Substitutions in a nanobody directed at a plasmid stabilization system protein

Target, a plasmid stabilization system protein from Hyphomicrobiales: MQQLPVYYLREALSDIENIFAYVLKQSQSAVVAIRFVERIYNRCEKIGNAPSGGVKRDDLAQGIRLVPFEKTAVILYRIENQTVQITNIFAGGRDYAAILRHKENDDPV

Starting nanobody, numbered sequentially along the chain: QVQLVESGGGLVQAGGSLRLSCAASGSIISLYIRGWYRQAPGKQRELVAAITNKTDAYYADSVKGRFTLSRDNAKNTVYLQMNSLKPEDTAVYYCNVFTGKHYWGQGTQVTVSS

A model of the two together, with the target as the first chain:
């Protein structure tokens, strides 16, 4: 298994920012929120060590793979041009399949 | 690669004020948490204040109401206004940027005498 560099798409970075803000608000602790985001980044980097290890989810979007994170969250990525590209991070039991279908149909109903 | 330069530390009497500055340079990504930590002799480094693009500033309880964190995006600089300083605020103050990694400045000494 070759290591691949890991890059974060704009929407994945926005997802991380939203998760940070949520955890900060709920915990009232920047230390807790920073450490949670550190764990997110660490998990994302590990995808680069074994990029084929994620579950294929072409039913959600072509080329998408999924790894779980801490029971209630998922990290979505694809492999392109010998890189891992993190596309989204969904947390808190969100229905990511419905969210992705709305984006694909370009109509959030 | 982010490089951080602190300034503004010094010696001040209790009740006085100081303003710390932290200018950032290098590759800045969209997600970052900018803030200040401090470390007094014999103590662990502690978070003092932090701010992101999406949240209000967070303050440690020990400084809330006395310290104000602000940013100047054009200069890529954050400021920590420290008012009503107490001897227990004496520490080396480090600016920090978190982008998945922590980047640290060299530290600036703040000494508050009684």
């Amino acid at each position: 298994m070759q290591q691949l560099p890991v890059y974060y798409l704009r929407e994945a970075l926005s997802d991380i920012e939203n998760i940070f803000a949520y955890v900060l608000k709920q915990s009232q602790s920047a230390v807790v929120a920073i450490r949670f985001v550190e764990r997110i980044y660490n998990r994302c980097e590990k995808i680069g060590n074994a990029p084929s290890g994620g579950v294929k989810r072409d039913d959600l979007a072509q080329g998408i793979r999924l790894v779980p994170f801490e029971k209630t969250a998922v990290i979505l990525y694809r492999i392109e041009n010998q890189t891992v590209q993190i596309t989204n991070i969904f947390a808190g039991g969100r229905d990511y399949a419905a969210i992705l279908r709305h984006k694909e149909n370009d109509d959030p109903v | 690669q982010v490089q951080l330069v602190e300034s503004g530390g010094g010696l001040v009497q209790a009740g006085g004020s100081l303003r710390l500055s932290c200018a950032a340079s290098g590759s800045i990504i969209s997600l970052y948490i900018r803030g200040w930590y401090r470390q007094a002799p014999g103590k662990q480094r502690e978070l003092v204040a932090a701010i992101t693009n999406k949240t209000d500033a967070y303050y440690a309880d020990s400084v809330k109401g006395r310290f104000t964190l602000s940013r100047d995006n054009a200069k890529n600089t954050v400021y920590l206004q420290m008012n009503s300083l107490k001897p227990e605020d004496t520490a080396v103050y480090y600016c920090n940027v978190f982008t998945g990694k922590h980047y640290w400045g060299q530290g600036t000494q703040v000494t508050v005498s009684s």

All structures and effects on binding described here are computed predictions, not measurements.

Step 1. L to K at position 31, in CDR1, lowers predicted affinity relative to the starting design, which is the initial reference. The nanobody's L31 lies against target I16, E17 and Y41, whereas the variant cannot be placed reliably on the target. Lysine might pair with E17, but its charge probably suits the neighboring nonpolar surface poorly.

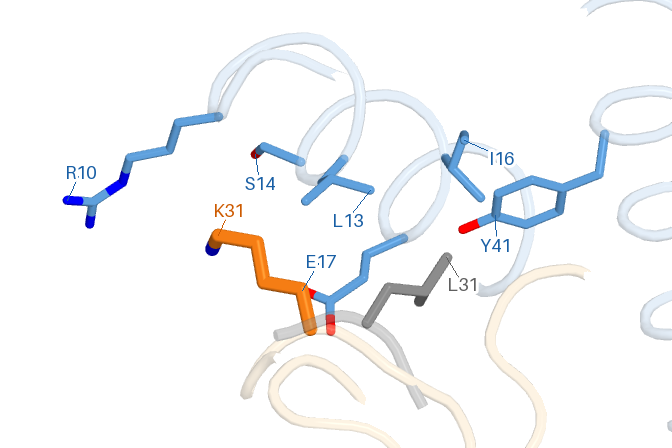
L to K at position 31 near target I16, E17 and Y41, with the old side chain in gray, the new one in orange and target residues in blue. These views use one predicted model apiece and draw its polar contacts as dashes; some don't hold up in repeat predictions, and the text doesn't count them.

Step 2. G to R at position 100, in CDR3, leaves predicted affinity about the same. The glycine only grazes target Y41, while the arginine reaches Y8 and Y41 and forms a salt bridge with E45. The nanobody's L31 meanwhile loses contact with Y41, which may offset the gain. The substitution is not kept.

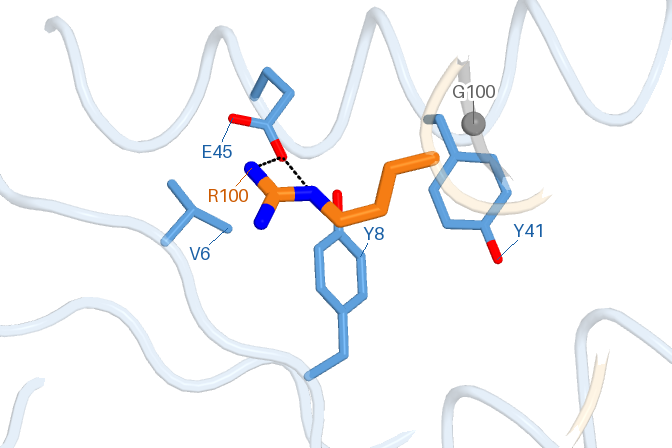
G to R at position 100, with target Y8, Y41 and E45.

Step 3. With N to S at position 53 and Y to D at position 58, both in CDR2, the nanobody is much less likely to bind, by the model. In the reference, its N53 is marginally in contact with target E17 and its Y58 rests on target A30. The variant has no dependable binding mode. A carboxylate beside nonpolar A30 could be costly, but the two effects cannot be separated.

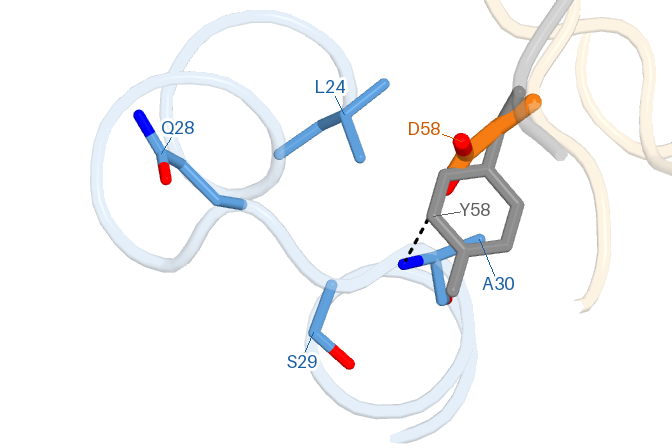
Y to D at position 58, with target L24, Q28 and A30.

Step 4. F to N at position 98, in CDR3, is predicted to destabilize the complex. The phenylalanine covers helical target residues V37 and E38, and with asparagine the model finds no reliable arrangement. A small polar amide is presumably a poor cover for valine and the aliphatic part of glutamate.

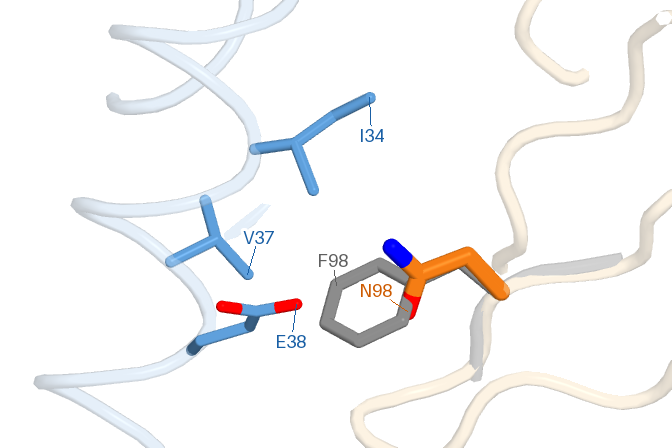
F to N at position 98, overlaid on the reference complex, with target I34, V37 and E38.

Step 5. Predicted affinity after Y to N at position 32, in CDR1, is essentially unchanged. Neither side chain makes a persistent contact with the target, which probably explains why so different a residue is tolerated. The reference retains its tyrosine.

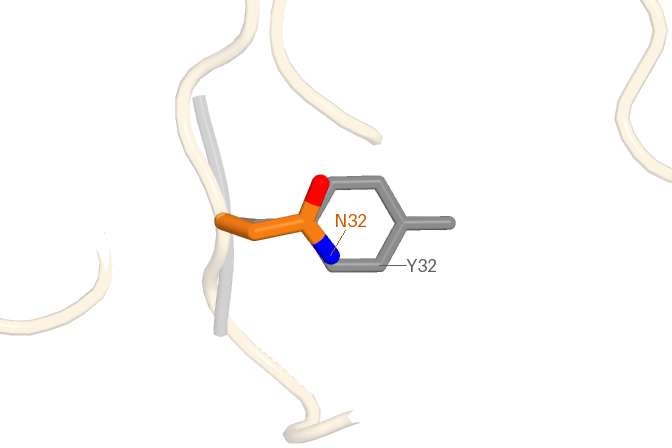
Y to N at position 32, with no target residue near enough to be drawn.

Step 6. Y to I at position 58 neither stabilizes nor destabilizes the modelled complex appreciably. Isoleucine keeps the tyrosine's contact with target A30 and also reaches L24. The aromatic ring thus seems dispensable, although the added nonpolar contact brings no evident benefit. The reference stays as it is.

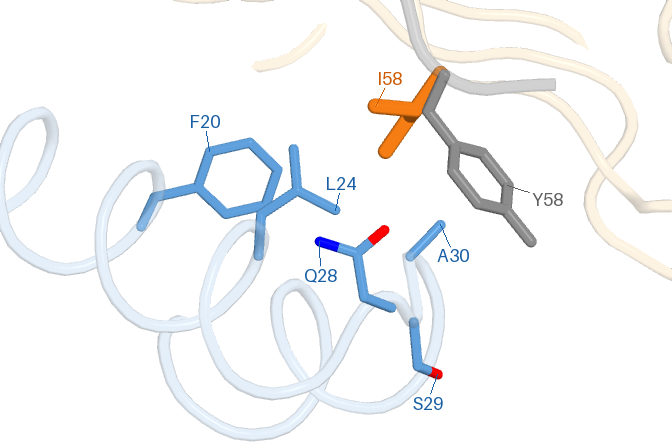
Y to I at position 58, with target F20, L24 and A30.

Step 7. After F to W at position 98, predicted affinity falls. The phenylalanine's packing against target V37 and E38 gives way to an uncertain placement of the nanobody. Because tryptophan is also largely nonpolar, the result suggests that size and shape matter here as well as hydrophobicity.

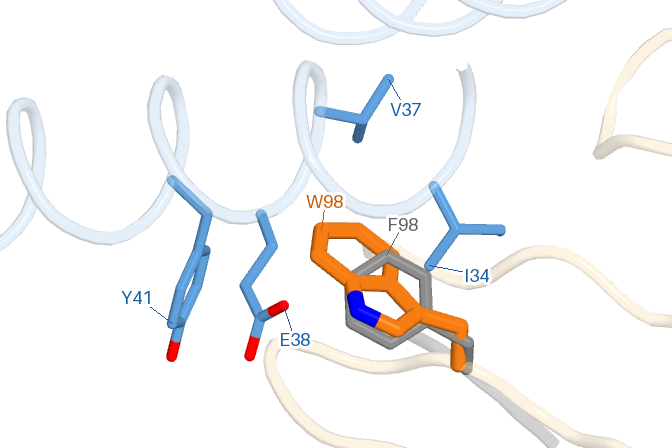
F to W at position 98, with target I34, V37, E38 and Y41.

Step 8. L to Y at position 31, together with Y to R at position 58, makes binding less likely, by the model. The original residues meet target I16, E17 and Y41 and target A30, respectively, and the variant's position is too uncertain to assign new contacts. Either altered shape at 31 or a charge next to A30 could be responsible.

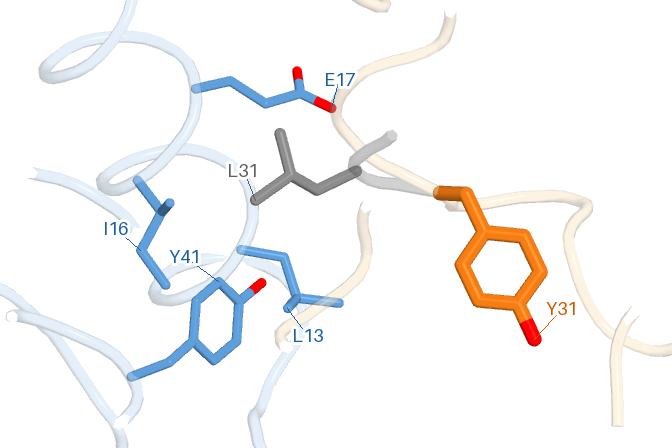
L to Y at position 31, with target L13, I16, E17 and Y41.

Step 9. T to Y at position 55, in CDR2, and F to W at position 98 are together predicted to destabilize the complex severely. The nanobody's T55 fits against target F20, A21 and L24, and its F98 against V37 and E38. No credible complex emerges with the larger rings. The loss exceeds that for tryptophan alone in step 7, so tyrosine probably adds a penalty, perhaps by crowding the helix.

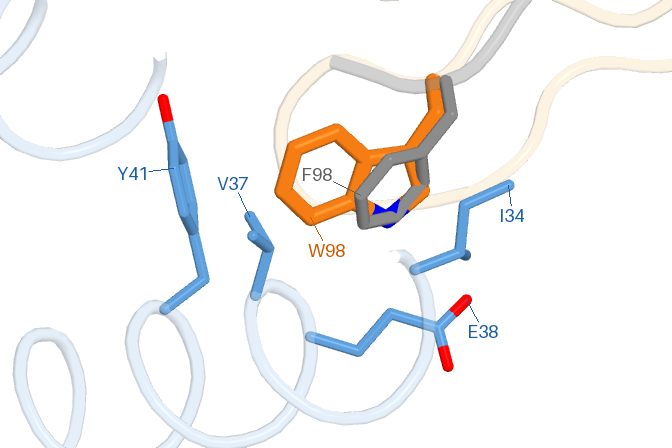
F to W at position 98 in the double variant, with target I34, V37, E38 and Y41.

Step 10. F to D at position 98 causes a steep fall in predicted affinity. The ring that covers target V37 and E38 is gone, and the nanobody is no longer positioned with confidence. Aspartate does worse than the similarly sized asparagine, plausibly because it also puts a negative charge beside E38.

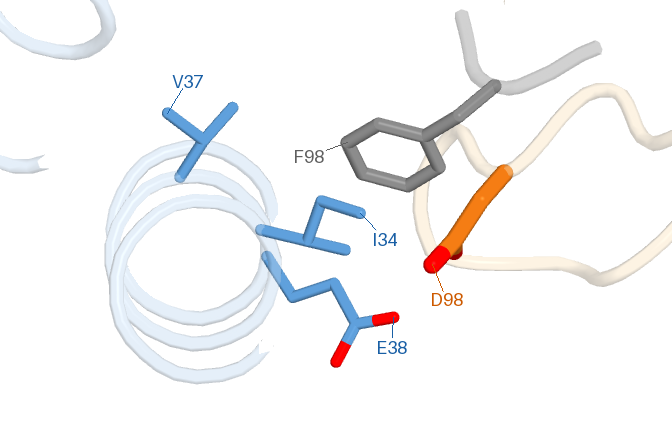
F to D at position 98, overlaid on the reference complex, with target I34, V37 and E38.

Step 11. With L to W at position 31 and T to I at position 52, in CDR2, the nanobody is about as likely to bind as before, by the model. It shifts on the target, and W31 holds none of the leucine's contacts steadily. Its I52 keeps the threonine's contact with target F20, adds I34 and makes a backbone hydrogen bond to Y41. Nanobody I33 moves from target F20 to Y41, and nanobody N53 gains hydrogen bonds to target E17 and the L13 backbone. Nanobody L47 and K54 lose their packing with target V31 and E17, respectively. Gains and losses appear to cancel, and neither substitution is kept.

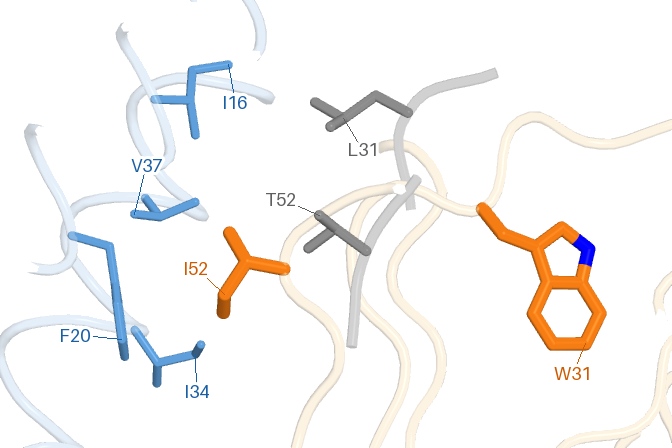
T to I at position 52 and L to W at position 31, with the old nanobody overlaid on the new complex and target I16, F20, I34 and V37.

Step 12. S to T at position 30, in CDR1, with F to G at position 98 lowers predicted affinity sharply. The serine only brushes target L13 and E17, whereas the phenylalanine lies on V37 and E38. The variant cannot be located reliably. Removal of the ring is the likelier cause, given the other losses at 98, but it is not tested alone.

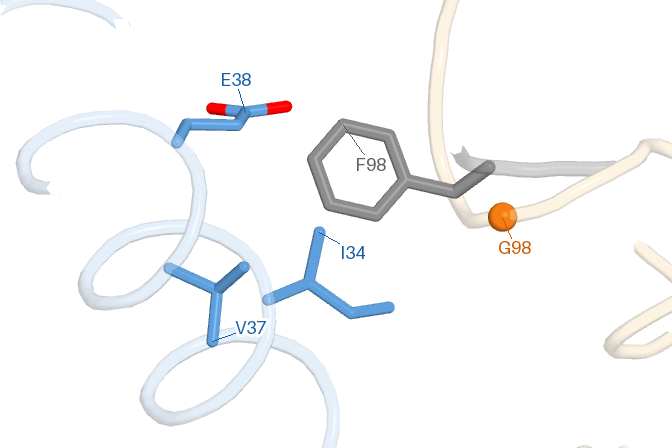
F to G at position 98, overlaid on the reference complex, with target I34, V37 and E38.

Step 13. Y to N at position 58 and F to L at position 98 raise predicted affinity greatly. The nanobody's N58 contacts target L24 in place of A30, and its L98 lies on V37 and Y41 in place of V37 and E38. Elsewhere, nanobody L31 leaves target I16 and Y41, and nanobody K54 gains contact with target N18 but loses its salt bridge to E17. Leucine may fit this helical face better than a flat ring, although neither substitution is isolated. The double variant becomes the reference.

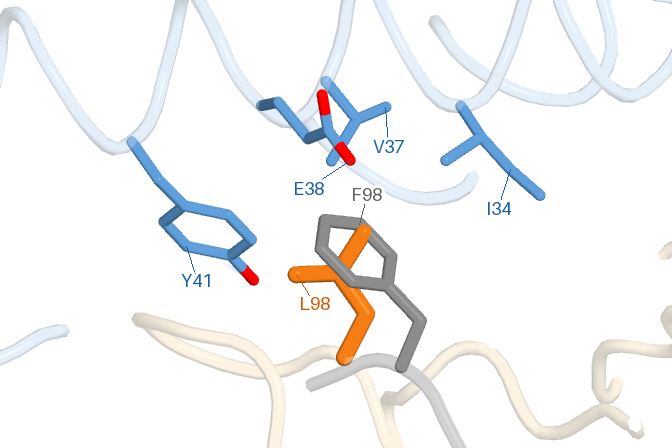
F to L at position 98, with target I34, V37, E38 and Y41.

Step 14. L to S at position 31 with L to Y at position 98 is predicted to destabilize the complex markedly. The reference L31 spans target R10, L13, S14 and E17, while serine keeps only L13 and E17, hydrogen bonding to the latter. The tyrosine meets target E38 and Y41 but gives up V37. Nanobody I33 also loses V37, and nanobody H102 no longer packs against E38. Nanobody K54 trades target N18 for a salt bridge with E17. The new polar interactions apparently cannot replace the lost packing.

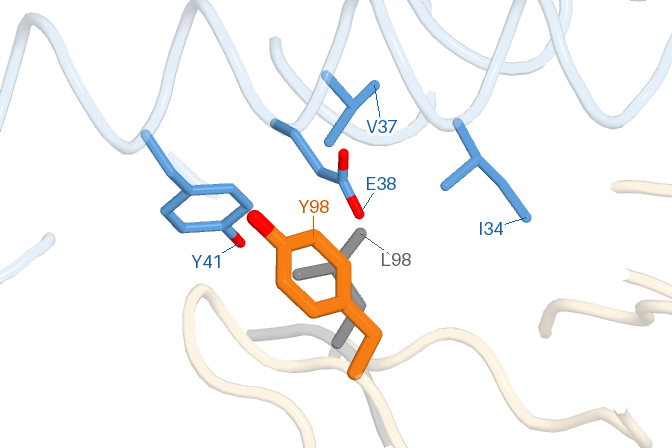
L to Y at position 98, with target I34, V37, E38 and Y41.

Step 15. I to L at position 29 and I to Y at position 33, both in CDR1, leave the nanobody far less likely to bind, by the model. Its I29 touches target L13, and its I33 sits against F20 and V37. No well-defined complex is obtained for the variant. Tyrosine may be too bulky for that hydrophobic site, though the change at 29 could contribute.

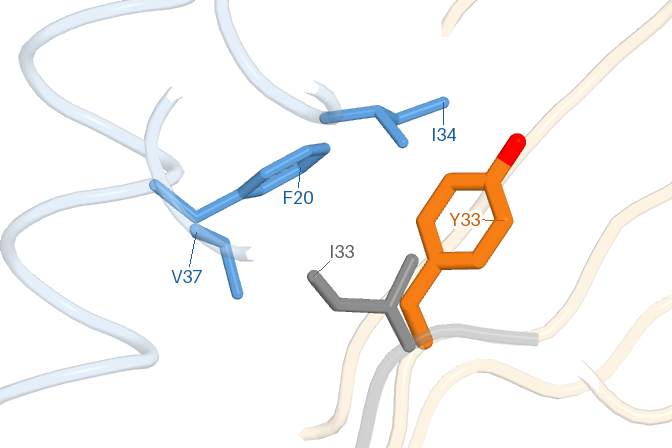
I to Y at position 33, with target F20, I34 and V37.

Step 16. N to L at position 53 has little effect on predicted affinity. The asparagine lies just within reach of target E17, and the leucine variant makes a backbone hydrogen bond to that residue. Such a bond need not depend on the nanobody's side chain, which may explain the tolerance. The substitution is not carried forward.

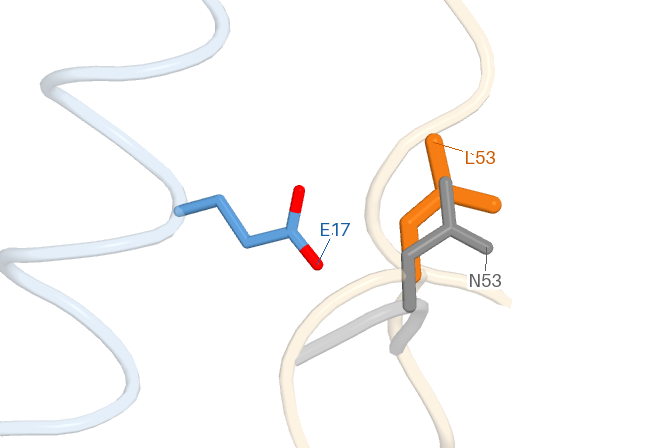
N to L at position 53, with target E17.

Step 17. Predicted affinity rises with T to Y at position 99, in CDR3. The threonine hardly reaches target L13 and Y41, whereas the tyrosine lies against L13 and against Y8, on a strand of the target. The larger aromatic side chain probably buries nonpolar surface that threonine leaves exposed. This variant is the new reference.

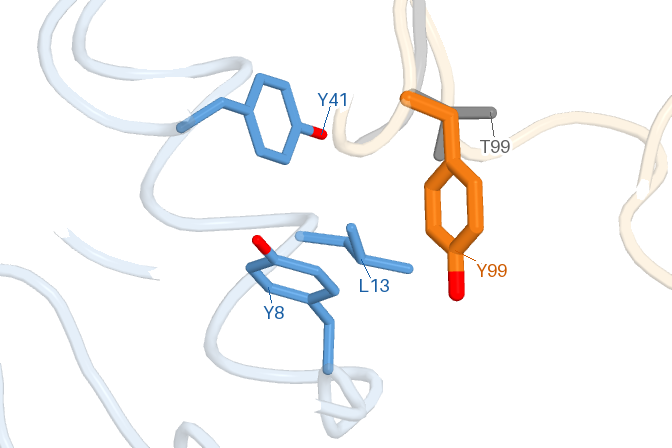
T to Y at position 99, with target Y8, L13 and Y41.

Step 18. N to G at position 58 and G to R at position 100 are together predicted to stabilize the complex. Position 58 largely withdraws from target L24 and A30. Position 100, previously at the fringe of target Y8, Y41 and E45, now lies against them and forms a salt bridge with E45. Nanobody A50 gains target F20 and I34, and nanobody D56 gains A21. Nanobody L47 loses target I34, and nanobody K54 loses E17 and a hydrogen bond to S14. Arginine alone is neutral in step 2, so the gain may come from the glycine, the altered background or the combination. Both substitutions enter the reference.

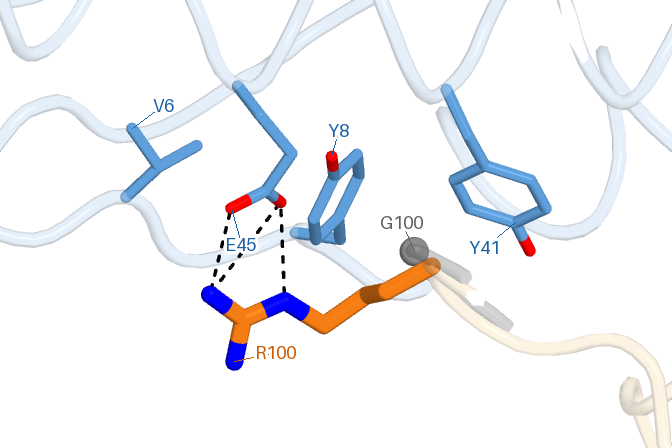
G to R at position 100, with target Y8, Y41 and E45.

Step 19. L to H at position 98 and Y to I at position 99 reduce predicted affinity. Histidine retains the leucine's contacts with target V37, E38 and Y41 but loses I34. Isoleucine retains target L13 but loses the tyrosine's contacts with Y8 and Y41. Both changes reduce nonpolar coverage, so either could account for the decline, and the reference is unchanged.

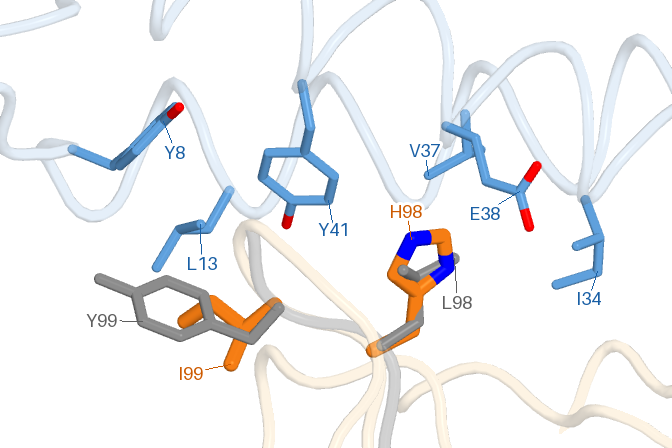
L to H at position 98 and Y to I at position 99, with target Y8, L13, I34, V37, E38 and Y41.

The best design is that of step 18, which differs from the start by Y to G at position 58, F to L at 98, T to Y at 99 and G to R at 100. Its interface is confidently modelled, and its predicted affinity is far higher than the starting design's.

Final nanobody: QVQLVESGGGLVQAGGSLRLSCAASGSIISLYIRGWYRQAPGKQRELVAAITNKTDAGYADSVKGRFTLSRDNAKNTVYLQMNSLKPEDTAVYYCNVLYRKHYWGQGTQVTVSS

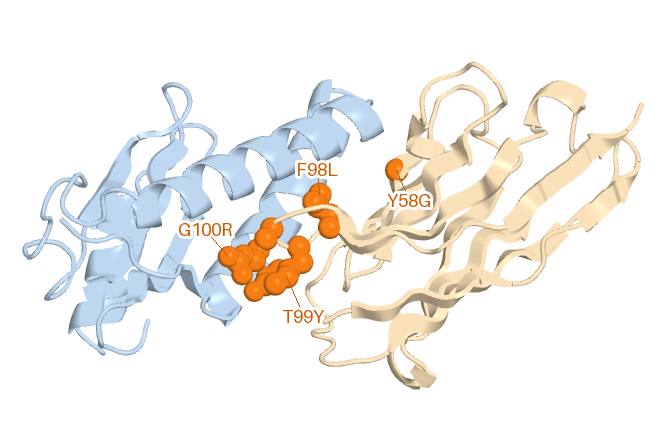
The final complex, with the target in pale blue, the nanobody in pale orange and side chains that differ from the start as orange spheres.

Against this target, the predictions favor nonpolar coverage of the helical surface, flanked by polar contacts to its glutamates. In CDR3, they favor a medium-sized aliphatic residue, L98, over target I34, V37, E38 and Y41, and an aromatic residue, Y99, against target Y8, L13 and Y41. Nanobody H102 hydrogen bonds to target E38. Nanobody R100 pairs with target E45, although that salt bridge alone brings no predicted gain on the starting design.

The rest of the modelled interface relies mostly on compact side chains. Nanobody L31 meets target R10 and L13, nanobody I33, A50 and T52 surround target F20, and framework L47 covers target A30 and V31. Position 58 needs no large side chain, and positions 32 and 53 tolerate the substitutions tried.

The predictions disfavor asparagine, tryptophan and especially aspartate at 98, and lysine at 31. On the weaker evidence of paired substitutions, they also disfavor glycine, tyrosine or histidine at 98, tyrosine at 33 or 55, charge at 58, and trading nonpolar packing for polar contacts.